Redesigning a minibinder against a CBS domain-containing protein

The target is a CBS domain-containing protein from Myxococcota.

Target sequence: MSESSDTIAEIMSVDLVTVTEEQRLSHVRQLMSEHKIHHVPVVRDGACIGLISSTDLMRVNWGDLYSQTEAVTDALLDTVSIRDAMQEDLRVIHRDTSVVEAARLFADGMYHSLPVVDDDDRLVGMLTTTDLLRYLLRFAPGA

Starting binder, 64 residues: NRAKLRELRLVIYHLQKHARMNYDYALYGARGEKERQSAMRISNRARGAADRTVREYEALAAQQ

Computed backbone of the complex, before any changes:
């Protein structure tokens, strides 16, 4: 099979954990912990309207997230709405993007995960550096 | 109930601190009106949450 024709749809994460803007920011922390993920898309009517990272959560409590109990942490997080905490200036990637093209986007280190959308801009997956590394390991010979 | 009262005291302390830090940021650190308004919203929410947590503390303490 030609490796240059592989698309990110074939390697992306599709069992998505998402939130809506009406939910609590402490719920995002709980989802990140429970699912061992570092980015959670915010959705409205199937579209990705924002992304929350673990770095965004750390910014809310001025970097003290790890030094506090969960009760304190969650109380502080809930002073900020999901809408105010999320990154709205999204970079997304289309499901039919080649793995090689996606790898180039990640290679400069600016992105660790990106929402994957279809032709209707609906969220259909997440692409992570881990997904790309797993792909590379399957086809690593020939470098 | 002593553990819960201690937890509530910690929550109150940190919410009040968070409110002050965001208030100061809005006045002295913010770089534009949107950032200033965002910090003020956070400060006000933290103060409200602190006030509610104080009432919860007082209600629980009165149940002795």
């Amino acid at each position: 099979m030609s490796e240059s024709s592989d698309t990110i749809a074939e390697i992306m994460s599709v069992d998505l954990v998402t939130v809506t803007e009406e939910q609590r920011l402490s719920h995002v922390r709980q989802l990140m912990s429970e699912h061992k993920i570092h980015h959670v898309p915010v959705v409205r009517d199937g579209a990705c309207i924002g992304l929350i990272s673990s770095t965004d959560l750390m910014r809310v409590n001025w970097g003290d997230l790890y030094s506090q109990t969960e009760a304190v942490t969650d109380a502080l997080l809930d002073t900020v709405s999901i809408r105010d905490a999320m990154q709205e200036d999204l970079r997304v990637i289309h499901r039919d993007t080649s793995v090689v093209e996606a790898a180039r986007l990640f290679a400069d280190g600016m992105y660790h995960s990106l929402p994957v959308v279809d032709d209707d801009d609906r969220l259909v997956g997440m692409l992570t550096t881990t997904d790309l590394l797993r792909y590379l390991l399957r086809f690593a010979p020939g470098a | 109930n002593r553990a819960k009262l201690r937890e509530l005291r910690l929550v109150i302390y940190h919410l009040q601190k968070h409110a002050r830090m965001n208030y100061d940021y809005a006045l002295y650190g913010a770089r534009g009106e949107k950032e200033r308004q965002s910090a003020m919203r956070i400060s006000n929410r933290a103060r409200g949450a602190a006030d509610r947590t104080v009432r919860e503390y007082e209600a629980l303490a009165a149940q002795q």

All structures and changes in binding described here are a computer model's predictions, and none has been measured.

The first variant is E7I + H14Y, both on the binder's first helix. E7 rests against the target's A71, while H14 hydrogen bonds to the target's Q68 and touches both Q68 and V72. Predicted affinity falls sharply, and the model finds no reliable binding position. The larger tyrosine may be unable to reproduce histidine's fit at Q68, though E7I could also be responsible. The starting sequence remains the working design.

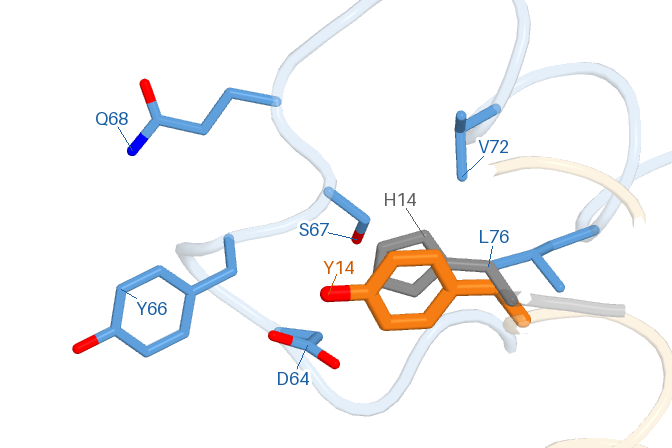
H14Y near target residues Q68 and V72, with the old side chain in gray, the new one in orange and the target's residues in blue. Dashes in these pictures mark polar contacts in a single prediction; the discussion ignores those that don't recur across predictions.

Next comes L10S + H18F + R45S. L10 only grazes target V72, and H18 touches target L76 and T79, hydrogen bonding to the latter. On the second helix, R45 lies against target T79, hydrogen bonds to its backbone and forms a salt bridge with target D84. Predicted binding is stronger, and this becomes the working design.

F18 gives up the hydrogen bond but meets the target's V60, L76 and V80, a nonpolar group that plausibly suits a phenyl ring better than histidine. S10 still grazes V72. S45 keeps both interactions with T79 without the salt bridge, while binder K34 gains a bridge to target E88. Any of the three replacements may contribute.

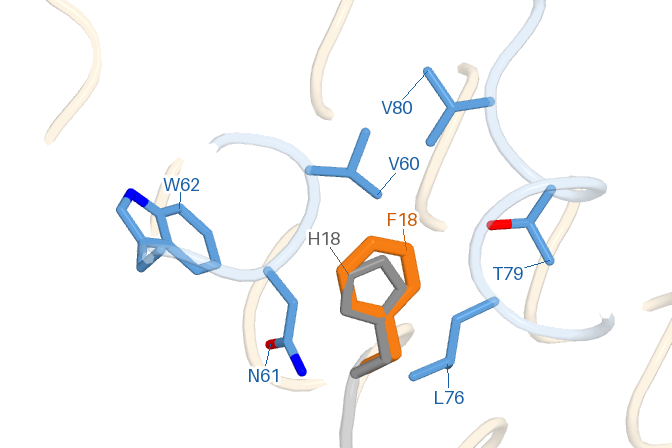
H18F among target residues V60, L76, T79 and V80.

In E7R + L15Y + A49Q, the outgoing E7 and L15 contact target A71 and A75 respectively, and A49 just brushes target T79. Predicted affinity is far lower, with no dependable model of the complex. Position 15 faces a target helix, where a rigid tyrosine ring may not fit, but the charge reversal at 7 and the added length at 49 are also candidates.

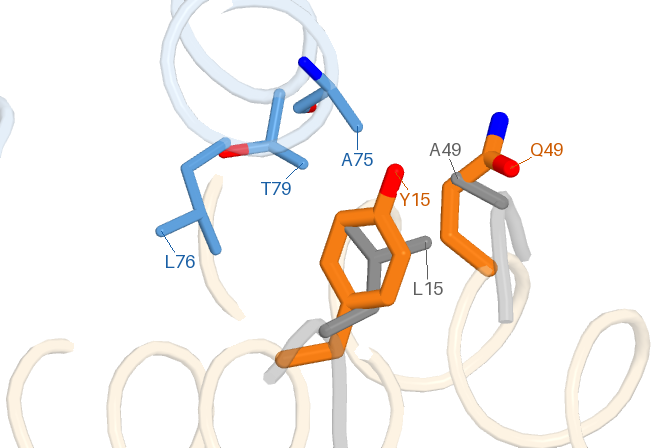
L15Y and A49Q beside target residues A75, L76 and T79.

R41E + I42Y + A46F alters the second helix. R41 forms a salt bridge with target D84, I42 sits against target V80, and A46 against target T79. Predicted binding is much weaker, and the binder cannot be placed with confidence. Glutamate would put a negative charge next to an aspartate, and two new rings could crowd the surface, so both repulsion and bulk are plausible causes.

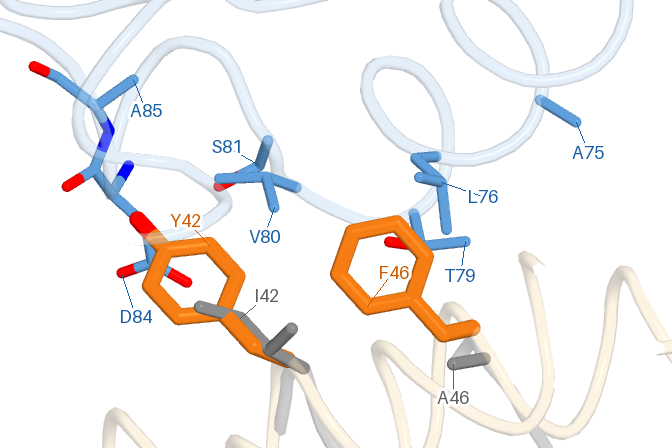
I42Y and A46F overlaid on the working design's pose, near target T79, V80 and D84.

S10R + V11A + L15M concerns the binder residues facing the target's A71 to A75 stretch. S10 skims V72, V11 covers A71 and V72, and L15 meets A75. The result is a steep fall in predicted affinity, leaving the new contacts uncertain. Alanine probably covers less nonpolar surface than valine, and flexible methionine may be an imperfect substitute for leucine.

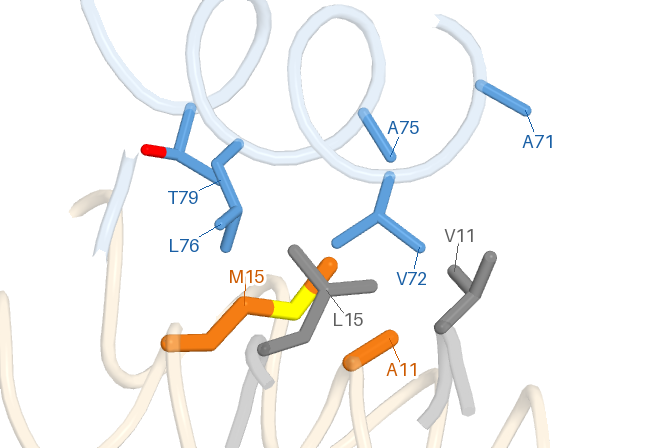
L15M and V11A with target residues A71, V72 and A75.

F18H + N22H + S45R restores two starting residues and adds a histidine. F18 contacts target V60, L76 and V80, N22 hardly reaches target W62, and S45 touches target T79 and hydrogen bonds to its backbone. Predicted affinity falls, so the working design keeps F18, N22 and S45.

H18 recovers its hydrogen bond to T79, R45 recovers its salt bridge to target D84, and H22 settles against W62. However, position 18 loses V60 and V80, binder K34 loses target E88, and binder A46 loses T79. The restored polar interactions appear to be worth less than the contacts given up.

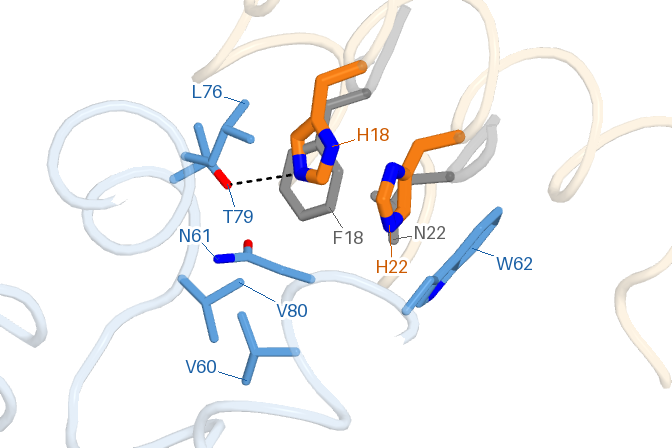
F18H and N22H near target residues V60, W62, L76 and T79.

The pair V11Y + R41Q changes one residue on each helix: the valine against target A71 and V72, and the arginine paired with target D84. Predicted binding is far weaker, and no trustworthy arrangement emerges. Tyrosine may be too large for the valine's place, and neutral glutamine cannot make a salt bridge.

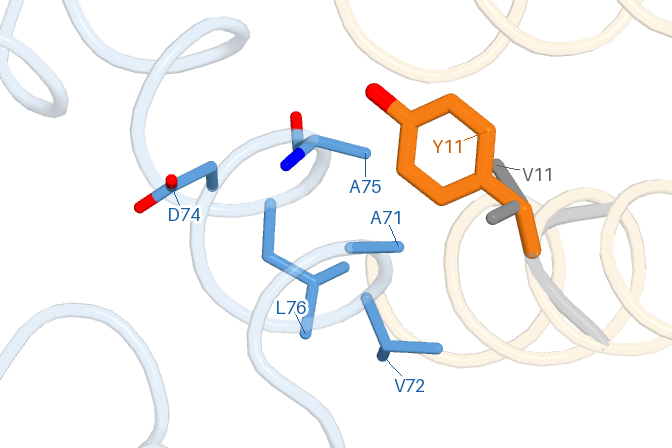
V11Y superimposed on the working design's pose, beside target A71, V72 and A75.

With E7F + M21I + I42Y, the residues replaced touch target A71, W62 and V80, in that order. Predicted affinity falls a long way, and the model cannot settle on an interface. Both variants containing I42Y have fared badly, which could reflect crowding near V80. Yet neither isolates it, and the branched isoleucine at 21 might also lack methionine's reach toward W62.

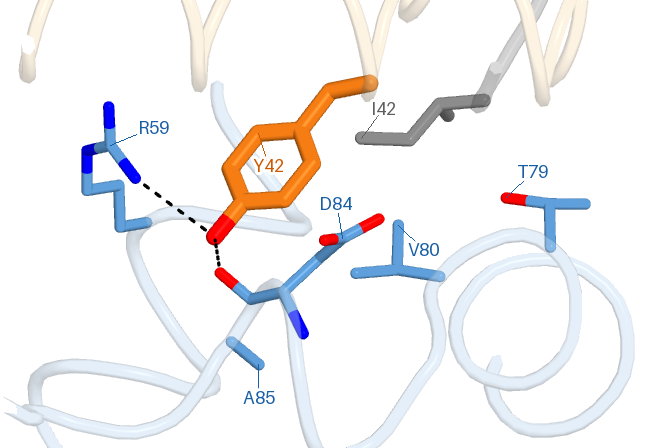
I42Y with target residues R59, T79, V80 and D84.

V11N + K34Y + S45K replaces the valine on target A71 and V72, the lysine bridging to target E88, and the serine bonded to the backbone of target T79. Predicted affinity is much lower, without a credible bound structure. Asparagine would bring a polar amide to a nonpolar patch, and tyrosine removes the charge that pairs with E88. Either could matter, as could the longer side chain at 45.

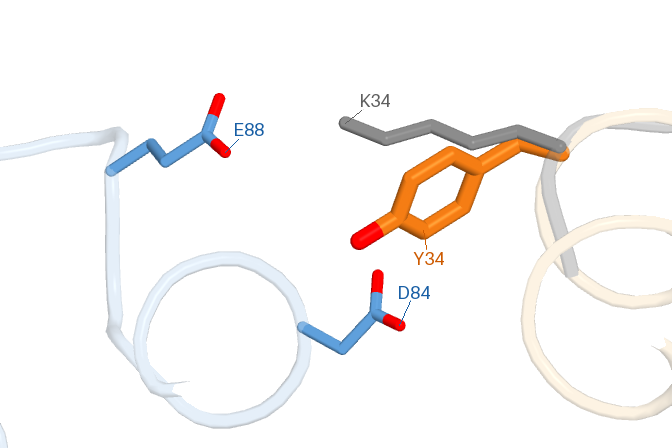
K34Y placed on the working design's pose, with target D84 and E88.

In Y25T + S38N + A49P, the old Y25 leans on target W62, S38 hydrogen bonds to target D84, and A49 lightly touches target T79. Predicted binding comes out much weaker, and the binder's position is unresolved. Proline is a natural suspect because it lacks the backbone hydrogen needed for a helix's hydrogen bonds, although losing the ring beside W62 may add to the cost.

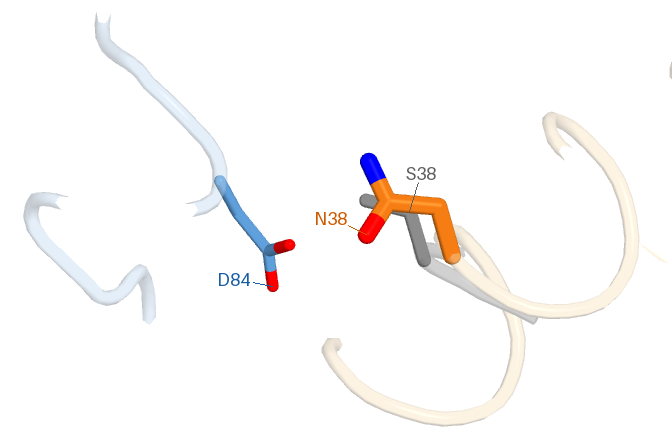
S38N overlaid on the working design's pose, next to target D84.

F18P + Y25F + A46F involves F18's contacts with target V60, L76 and V80, Y25's with target W62, and A46's with target T79. There is a large fall in predicted affinity, and no new contacts can be assigned reliably. Proline removes the ring at 18 and probably distorts the first helix. A46F also appears in a second poor variant, consistent with limited room beside T79.

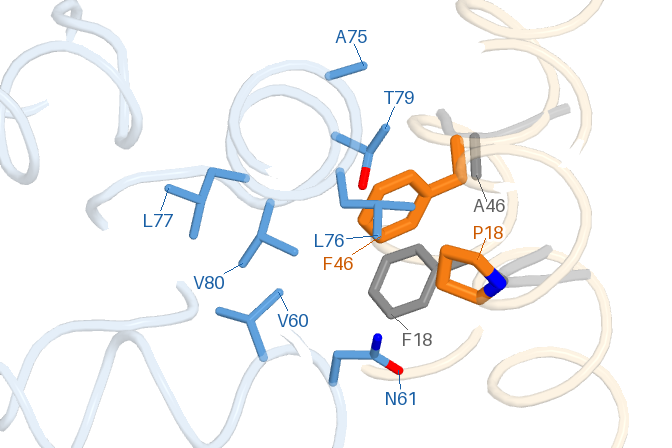
A46F and F18P set on the working design's pose, among target V60, L76, T79 and V80.

L15N + R41E exchanges the leucine on target A75 and the arginine that bridges to target D84. Predicted affinity is far lower, and the model offers no convincing complex. Both replacements look chemically mismatched: one puts a polar group against a methyl group, and the other sets two acids face to face.

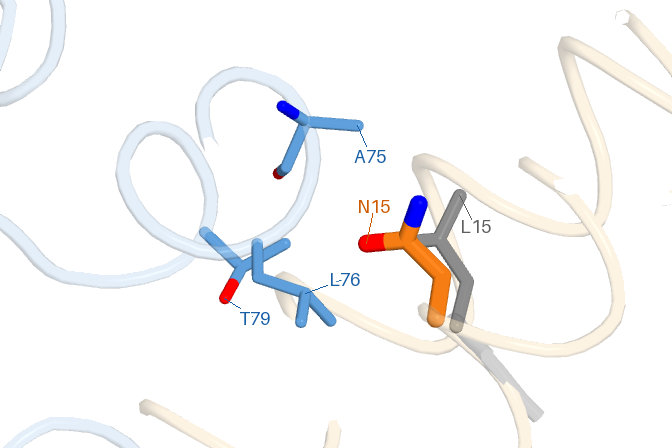
L15N superimposed on the working design's pose, near target A75, L76 and T79.

V11A + A46T shrinks the residue touching target A71 and V72 and enlarges the one touching target T79. Predicted binding is far weaker, with no secure placement of the binder. A gap at 11 or crowding at 46 could explain it, but there are no dependable contacts to tell these apart.

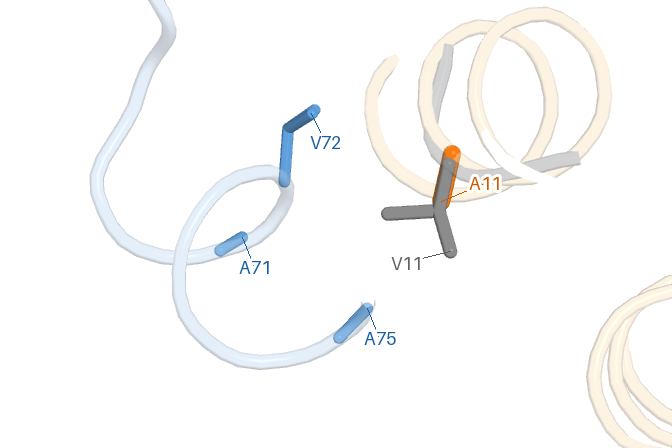
V11A placed on the working design's pose, beside target A71, V72 and A75.

S38K + S45N replaces two serines on the second helix. S38 hydrogen bonds to target D84, and S45 lies against target T79 and bonds to its backbone. Predicted affinity rises, and both replacements join the working design.

K38 now lies along D84 and hydrogen bonds to its backbone, while N45 preserves both interactions with T79. Lysine's longer chain may add useful contact, and its charge should suit the acidic neighborhood, although no salt bridge is modelled for it. Since the two replacements arrive together, neither can be credited alone.

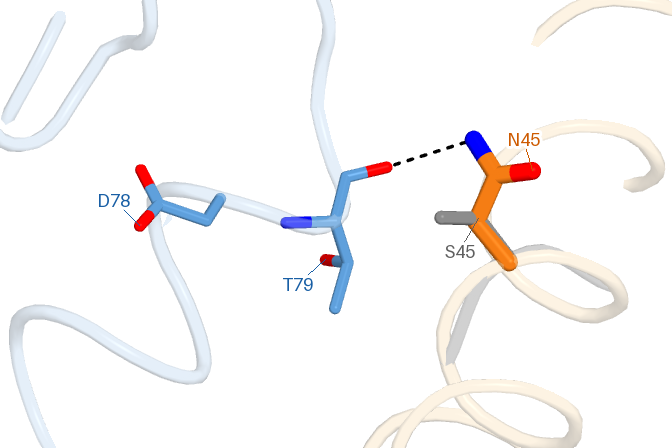
S45N beside target residues D78 and T79.

In F18I + N45F, the outgoing F18 now touches target V60 and L76, and N45 holds the backbone hydrogen bond to target T79. Predicted affinity falls steeply, and the bound arrangement becomes uncertain. Phenylalanine's side chain cannot donate a hydrogen bond as arginine, serine and asparagine can, and isoleucine may not fill the space the ring occupies at 18.

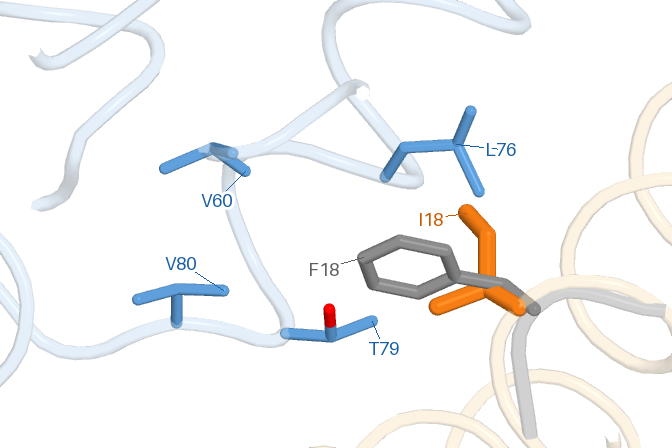
F18I overlaid on the working design's pose, with target V60, L76, T79 and V80.

V11W + F18L changes the valine against target A71 and V72 and the phenylalanine against target V60 and L76. Predicted binding is much weaker, and the working design stands.

Here the binder shifts on the target. W11 moves onto target A75, L76 and T79, and L18 touches only V60. Binder E7 and L15 lose target A71 and A75, binder Y25 meets target R59, and binder K38 trades its backbone bond at target D84 for bonds to the backbones of R83 and M86. Tryptophan's bulk may push the first helix out of place, and the new contacts do not appear to compensate.

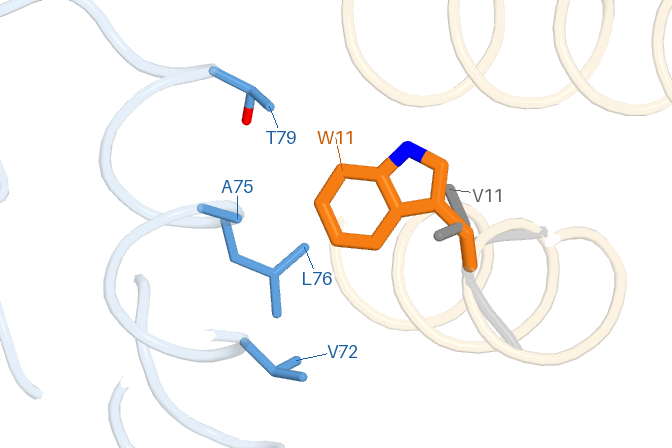
V11W with the old binder overlaid on the new pose, near target V72, A75, L76 and T79.

The best design overall is the one produced by S38K + S45N. Relative to the start it carries L10S + H18F + S38K + R45N, its predicted affinity is far higher, and its interface is modelled with confidence.

Final binder: NRAKLRELRSVIYHLQKFARMNYDYALYGARGEKERQKAMRISNNARGAADRTVREYEALAAQQ

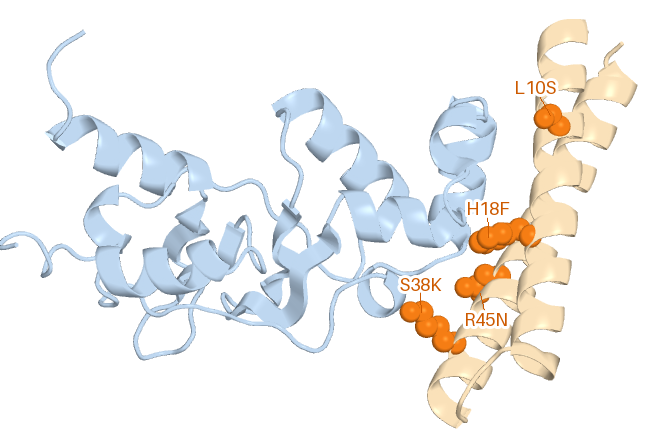
The whole final complex, with the target in pale blue, the binder in pale orange and the side chains that differ from the start as orange spheres.

The predictions favor a first helix with well-fitted, mostly nonpolar contacts: V11 on target A71 and V72, L15 on target A75 and L76, F18 on target V60 and L76, and M21 on target W62. Alongside them, binder E7 touches target A71 and binder H14 hydrogen bonds to target Q68. On the second helix, they favor positive side chains at 38 and 41 near target D84, a compact hydrogen bond donor at 45 for the backbone of target T79, isoleucine at 42 against target V80, and a small alanine at 46.

Every variant changes several residues, so the lessons for single positions are inferences. With that caution, the predictions favor avoiding smaller, polar or aromatic substitutes for V11, departures from leucine at 15 or phenylalanine at 18, loss of the positive charge at 41, rings at 42, 45 or 46, and proline within either helix.